Engineer: The target is human Protein C10: ASASTQPAALSAEQAKVVLAEVIQAFSAPENAVRMDEARDNACNDMGKMLQFVLPVATQIQQEVIKAYGFSCDGEGVLKFARLVKSYEAQDPEIASLSGKLKALFLPPMTLPPHGPAAGGSVAAS

The starting binder is a nanobody: QLQLVESGGGLVQAGGSMRLSCAASRNSDDYLWGWHRQAPGKQRELVAKILDDRTEYADSVKGRFTISRDNTKNTVYLQMNSLKVEDTAVYYCAAFDFLLPGLYWGQGTQVTVSS

Structure prediction before any mutation:
């Protein structure tokens, strides 16, 4: 628990609605710009993904799920992830949406072009 | 704490093949797995990643390397074919756990490709 005396207990149908809203929030223009910048800084490295992508993606999720009773912190995001996991085996739509959400955290595989580093990245690798 | 142990590295002739393994101390379906490598004097680079059934590869290894996971075990593999001297590096497996958030690294396994 987290910030609330009653943790969110969403049905599978409610979880689909919340998942879809979370995924759509990443497409809002200001969030898409933040994520693109974070991915550029992460380059082709999972350590930099943790440093640059995870905080932005977590904040975007927090802003959506707080309306559904999840605390506005890392515990809320973890409880949401575990709720979604609890439905994945029985609901292929939830499994598909969950996969789309996780894919938004992935670092790119494309190396930046040769030349000056951009966006805080110092590596050409 | 999640621990990752790589194995399978060593010396191989150019054109040869080698398979690396990475075993996790906990079973989970929710890892993003990646293989990185670091050649002497170079920065570490992600060469292959897998999430569920989705795989992606760096251009430098595409078509030659295959990442896979054993659905019944907590192990990921990197099959490396048509090896080149340029593939010489220490290879590190990494796993990011979405449910107990954290990034975990193996200690690395040396792959040396001789001409």
């Amino acid at each position: 628990a987290s910030a609330s005396t009653q943790p969110a207990a969403l049905s599978a149908e409610q979880a689909k609605v919340v998942l879809a809203e979370v995924i759509q929030a990443f497409s809002a223009p200001e969030n898409a710009v933040r994520m693109d910048e974070a991915r550029d800084n992460a380059c082709n490295d999972m350590g930099k993904m943790l440093q640059f992508v995870l905080p932005v993606a977590t904040q975007i999720q927090q802003e959506v799920i707080k309306a559904y009773g999840f605390s506005c912190d890392g515990e809320g995001v973890l409880k949401f992830a575990r709720l979604v996991k609890s439905y994945e085996a029985q609901d292929p739509e939830i499994a598909s949406l969950s996969g789309k959400l996780k894919a938004l955290f992935l670092p790119p595989m494309t190396l930046p072009p040769h030349g000056p580093a951009a966006g805080g990245s110092v590596a050409a690798s | 704490q999640l621990q990752l142990v790589e194995s399978g590295g060593g010396l191989v002739q150019a054109g040869g093949s080698m398979r690396l393994s990475c075993a996790a101390s906990r079973n989970s379906d929710d890892y993003l797995w990646g293989w990185h490598r670091q050649a002497p004097g170079k920065q570490r680079e992600l060469v292959a990643k897998i999430l569920d059934d989705r795989t992606e590869y760096a251009d430098s290894v595409k078509g030659r390397f295959t990442i896979s996971r054993d659905n019944t075990k907590n192990t990921v593999y990197l099959q490396m074919n048509s090896l080149k001297v340029e593939d010489t590096a220490v290879y590190y497996c990494a796993a990011f756990d979405f449910l107990l958030p954290g990034l975990y690294w193996g200690q690395g396994t040396q792959v040396t490709v001789s001409s």

How does it sit?

Analyst: Every structure and outcome here is a model's prediction, plausible but untested by experiment. Numbering is sequential along each chain, with no antibody scheme.

The binder's L32, H36, L46, A94 and L103 surround target M46, and L46 also forms a backbone hydrogen bond with target N44. CDR2 lies against the target loop carrying L106 and M109. In CDR3, F96 meets target M49, L50 and L54, while F98 meets target K102 and F105. CDR1's D29 and D30 form salt bridges to target K85, with D30 also reaching target K102.

Engineer: What does L100W do in CDR3?

Analyst: It is predicted to stabilize the complex, and this design becomes the parent sequence. Leucine only grazes target R82, whereas tryptophan rests against it. The broad indole ring probably offers the arginine more surface.

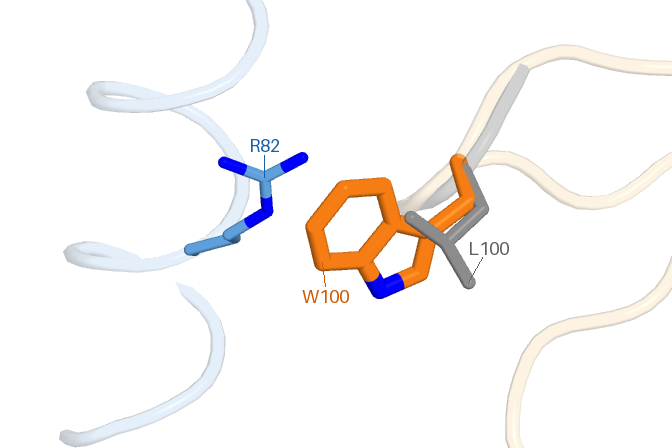
L100W beside target R82, with the old side chain gray, the new one orange and the target blue. The close-ups each come from a single predicted structure, whose polar contacts are dashed; the discussion ignores those that don't recur across predictions.

Engineer: And L32F+K49M+L99Y, one edit in each CDR?

Analyst: The design scores level with the parent sequence, which stays. F32 adds contact with target P107, but M49 loses lysine's hydrogen bond to that residue's backbone. Y99 keeps leucine's contacts and hydrogen-bonds to target K102, which loses its salt bridge to binder D30. Gains and losses may cancel.

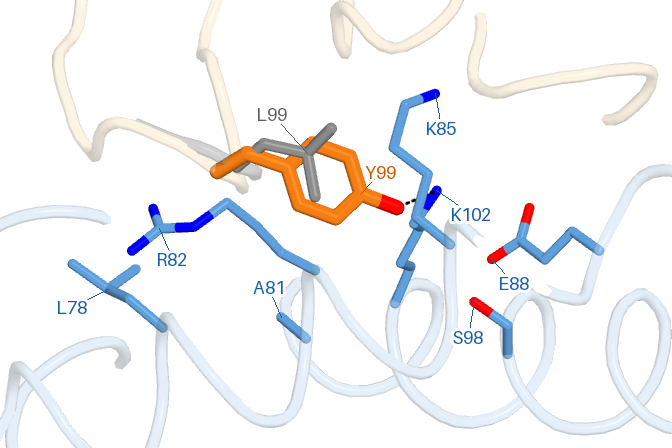
L99Y with target A81, R82, K85 and K102.

Engineer: What about L99D?

Analyst: That is expected to reduce affinity. Leucine lies against target A81, R82 and K85, and its backbone hydrogen-bonds to R82. Aspartate trades all this for a salt bridge to K85, apparently a poor exchange when that lysine already has acidic partners.

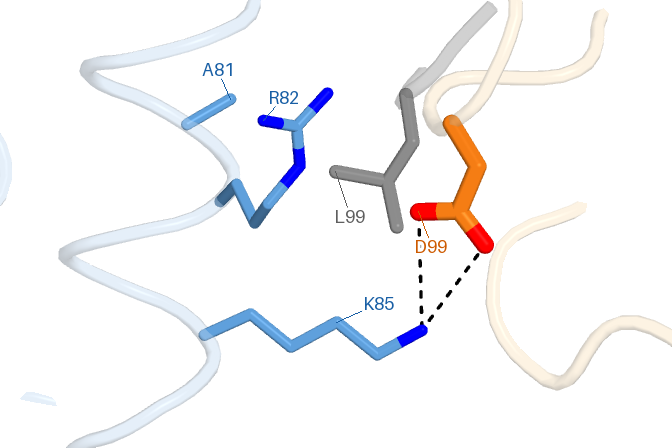
L99D with target A81, R82 and K85.

Engineer: How does L51E+R54S+W100D fare?

Analyst: It scores far below the parent sequence. In CDR2, E51 keeps target K102 but loses L106, and S54 gives up target A103. D100 abandons target R82 and merely brushes L78, while binder F96 and P101 also lose hydrophobic contacts. Lost packing is a likely cause, though no single edit can be blamed.

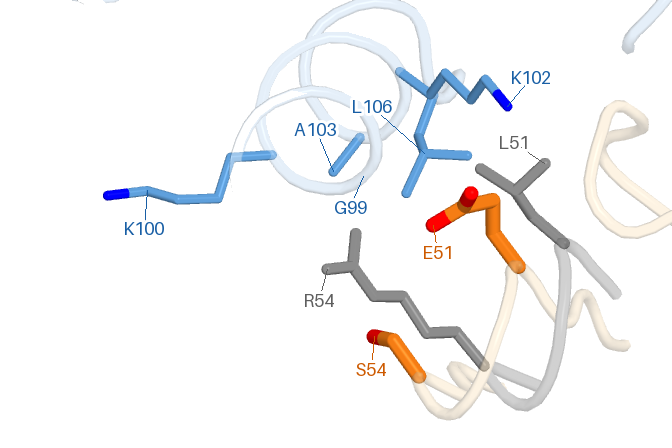
L51E+R54S with target K102, A103 and L106.

Engineer: What happens with D30Q in CDR1?

Analyst: Predicted affinity is essentially unchanged, so D30 stays. Glutamine gives up the salt bridges to target K85 and K102 but still touches the former and hydrogen-bonds to the latter. Removing a negative charge near target E88 may offset the loss.

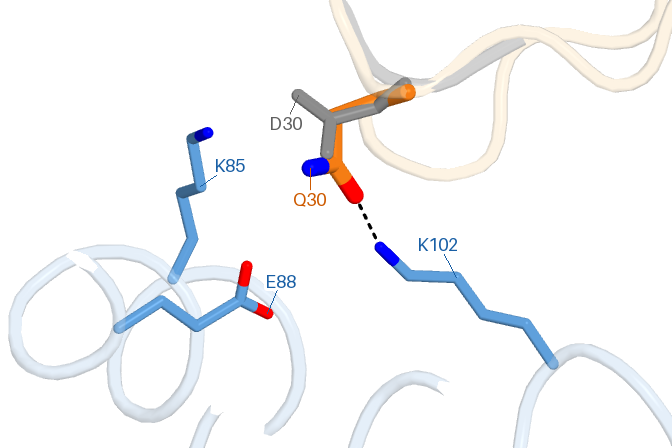
D30Q with target K85, E88 and K102.

Engineer: And W33F+E56Y+A58M?

Analyst: This design is predicted to destabilize the complex. CDR1 position 33 hardly reaches target M46 either way, and CDR2 position 58 loses a faint contact with target M109. Y56 keeps M109 and hydrogen-bonds to target N44, but binder L46 loses its backbone bond to N44 and its contact with M109. That disruption may be the cost.

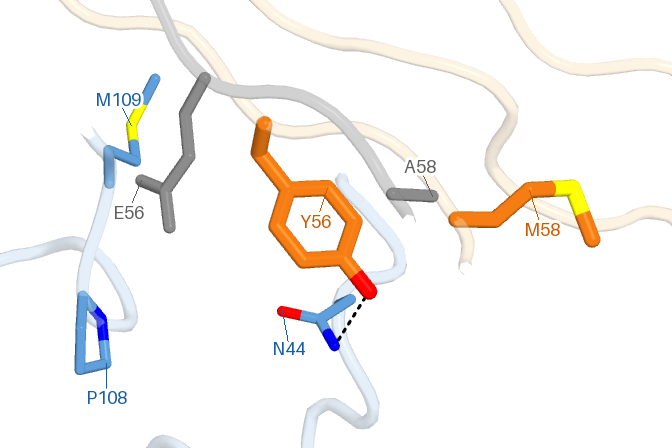
E56Y+A58M with target N44, P108 and M109.

Engineer: What does T55A do?

Analyst: It scores about the same as the parent sequence and is not adopted. Neither threonine nor alanine at this CDR2 position holds a lasting contact with the target.

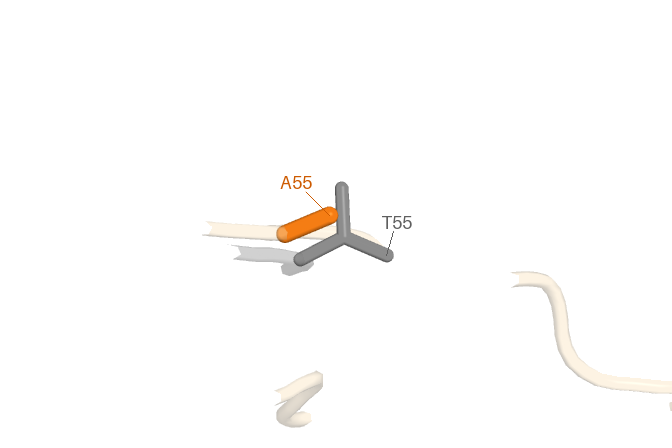
T55A, with no target residue near enough to draw.

Engineer: And its neighbor, R54G?

Analyst: No real change in affinity is expected, so R54 stays. Glycine loses arginine's contact with target A103, suggesting that contact is dispensable, although new contacts between binder Q43 and the target's C-terminal end could compensate.

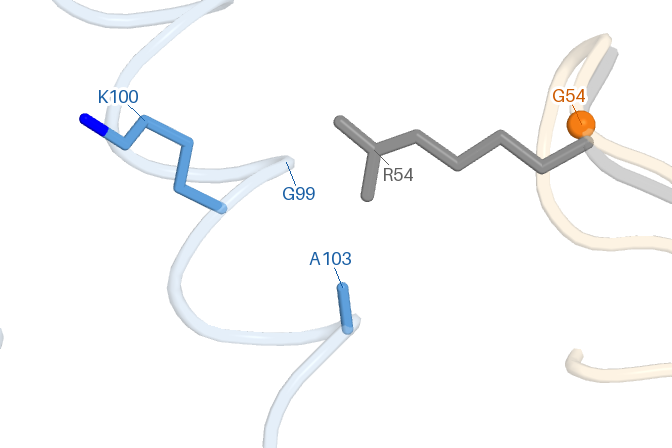
R54G with target G99, K100 and A103.

Engineer: How about L99Q?

Analyst: It scores below the parent sequence. Glutamine keeps only target K85, losing A81 and R82, and binder D30 loses its salt bridge to K85. Since aspartate also falls short, while tyrosine is tolerated alongside other edits, this position seems to need a sizable nonpolar surface.

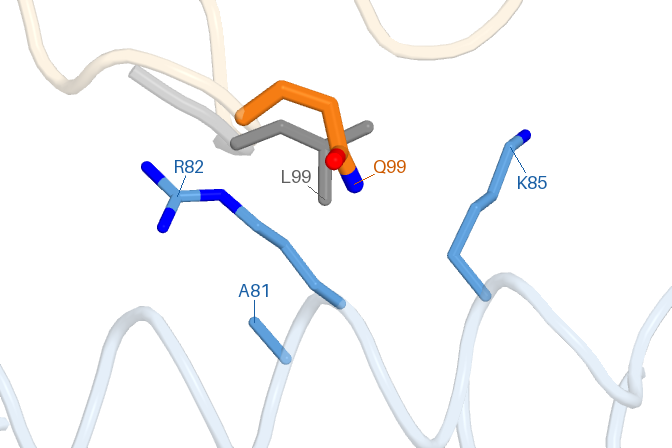
L99Q with target A81, R82 and K85.

Engineer: What does P101R do in CDR3?

Analyst: It is expected to enhance affinity slightly, and joins L100W in the parent sequence. Proline touches only target L78. Arginine also reaches target L54 and F105 and hydrogen-bonds to Q61. Its long stem and polar tip plausibly suit a hydrophobic patch with a polar edge.

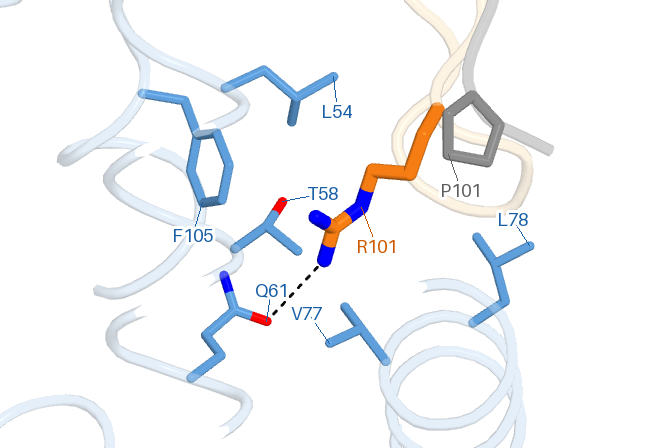
P101R with target L54, Q61, L78 and F105.

Engineer: And E56I in CDR2?

Analyst: The edit is predicted to destabilize the complex. Glutamate rests on target M109, whereas isoleucine contacts target L106 and P107. Binder L46 again loses its backbone bond to target N44, along with packing against M46 and M109. A hydrophobic residue here may unsettle how the target's loops meet the framework.

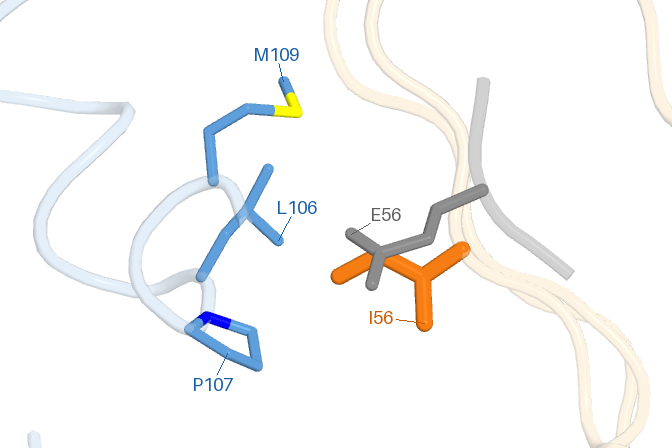
E56I with target L106, P107 and M109.

Engineer: What about E56V+A94F+A95M?

Analyst: It is expected to reduce affinity sharply. V56 touches target M109 and P112. In CDR3, F94 still meets target M46, while M95 loses alanine's marginal contact with it. The binder shifts, and its H36 loses both packing and a hydrogen bond to M46. Phenylalanine may crowd that methionine, but the edits' effects cannot be separated.

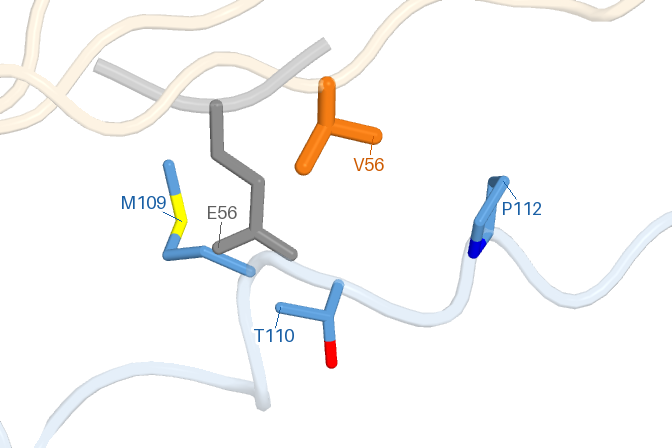
E56V with target M109, T110 and P112.

Engineer: How does R101Y compare?

Analyst: It scores on a par with the parent sequence, which keeps arginine. Tyrosine retains target L54, L78 and the hydrogen bond to Q61, exchanging F105 for V77. Reach and a polar tip therefore seem to matter more than positive charge.

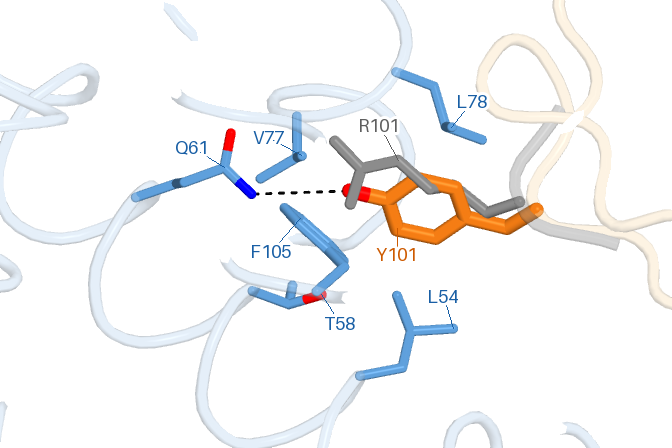
R101Y with target L54, Q61, V77, L78 and F105.

Engineer: And E56D?

Analyst: Predicted stability holds steady, and the parent sequence stays. Aspartate rests on target M109 as glutamate does, and binder L46 keeps its backbone bond. Set beside the designs with tyrosine, isoleucine or valine here, this suggests a preference for an acidic residue, though no salt bridge explains it.

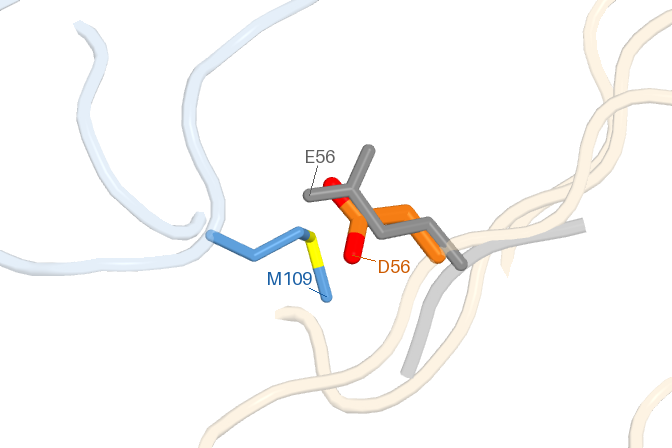
E56D beside target M109.

Engineer: What does Y57L do?

Analyst: It is expected to leave affinity about the same and is not carried forward. Both side chains only skim target M109, so this CDR2 position probably contributes little.

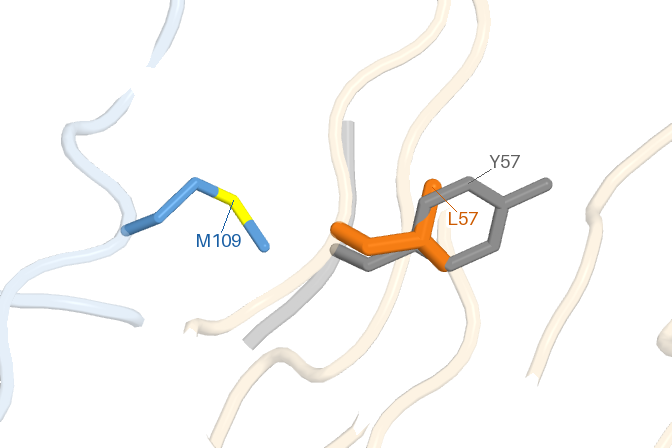
Y57L beside target M109.

Engineer: What about T55A+E56D+R101Y together?

Analyst: The design scores above the parent sequence and replaces it, although each edit alone is neutral. A55 still has no lasting contact, and D56 stays on target M109. Y101 now touches both V77 and F105 on the target, keeping L54, L78 and the Q61 hydrogen bond. Binder L99 regains its backbone bond to target R82. CDR3 may seat better, but these small differences do not fully explain the gain.

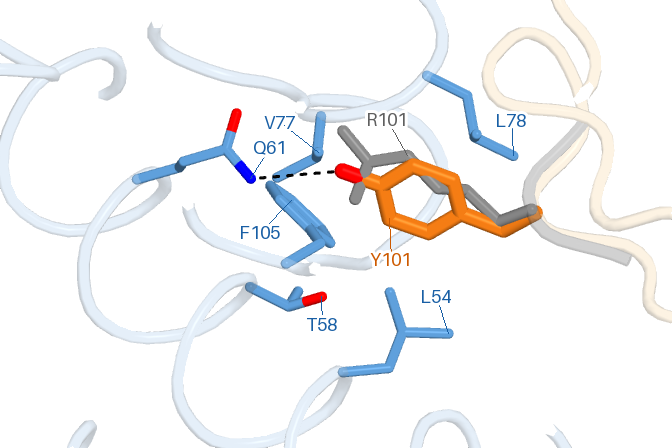
R101Y in the combined design, with target L54, Q61, V77, L78 and F105.

Engineer: Which design is best overall?

Analyst: That one, which scores far above the start. It carries T55A+E56D+L100W+P101Y: QLQLVESGGGLVQAGGSMRLSCAASRNSDDYLWGWHRQAPGKQRELVAKILDDRADYADSVKGRFTISRDNTKNTVYLQMNSLKVEDTAVYYCAAFDFLWYGLYWGQGTQVTVSS

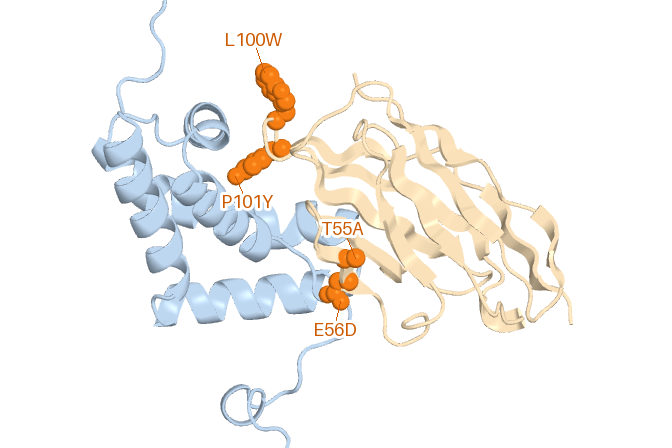
The final complex, with the target pale blue, the binder pale orange and the side chains changed from the start as orange spheres.

Engineer: So what does this target want from a binder?

Analyst: The predictions favor a CDR3 that packs broadly against the target's helices. F96 and F98 supply aromatic surface, leucine at 99 covers target A81, R82 and K85, and tryptophan at 100 rests on R82. Position 101 suits a long side chain with a polar tip, spanning target L54, L78 and Q61.

They also favor preserving the binder's cluster around target M46, including H36, L46 and A94, along with L46's backbone bond to target N44 and an acidic residue at binder position 56. Binder positions 30, 54, 55 and 57 tolerate the single edits tried. The things to avoid are aspartate or glutamine at 99 and hydrophobic residues at 56. Acids at 51 and 100 and bulk at 94 and 95 also look unfavorable, though that evidence comes only from combined edits.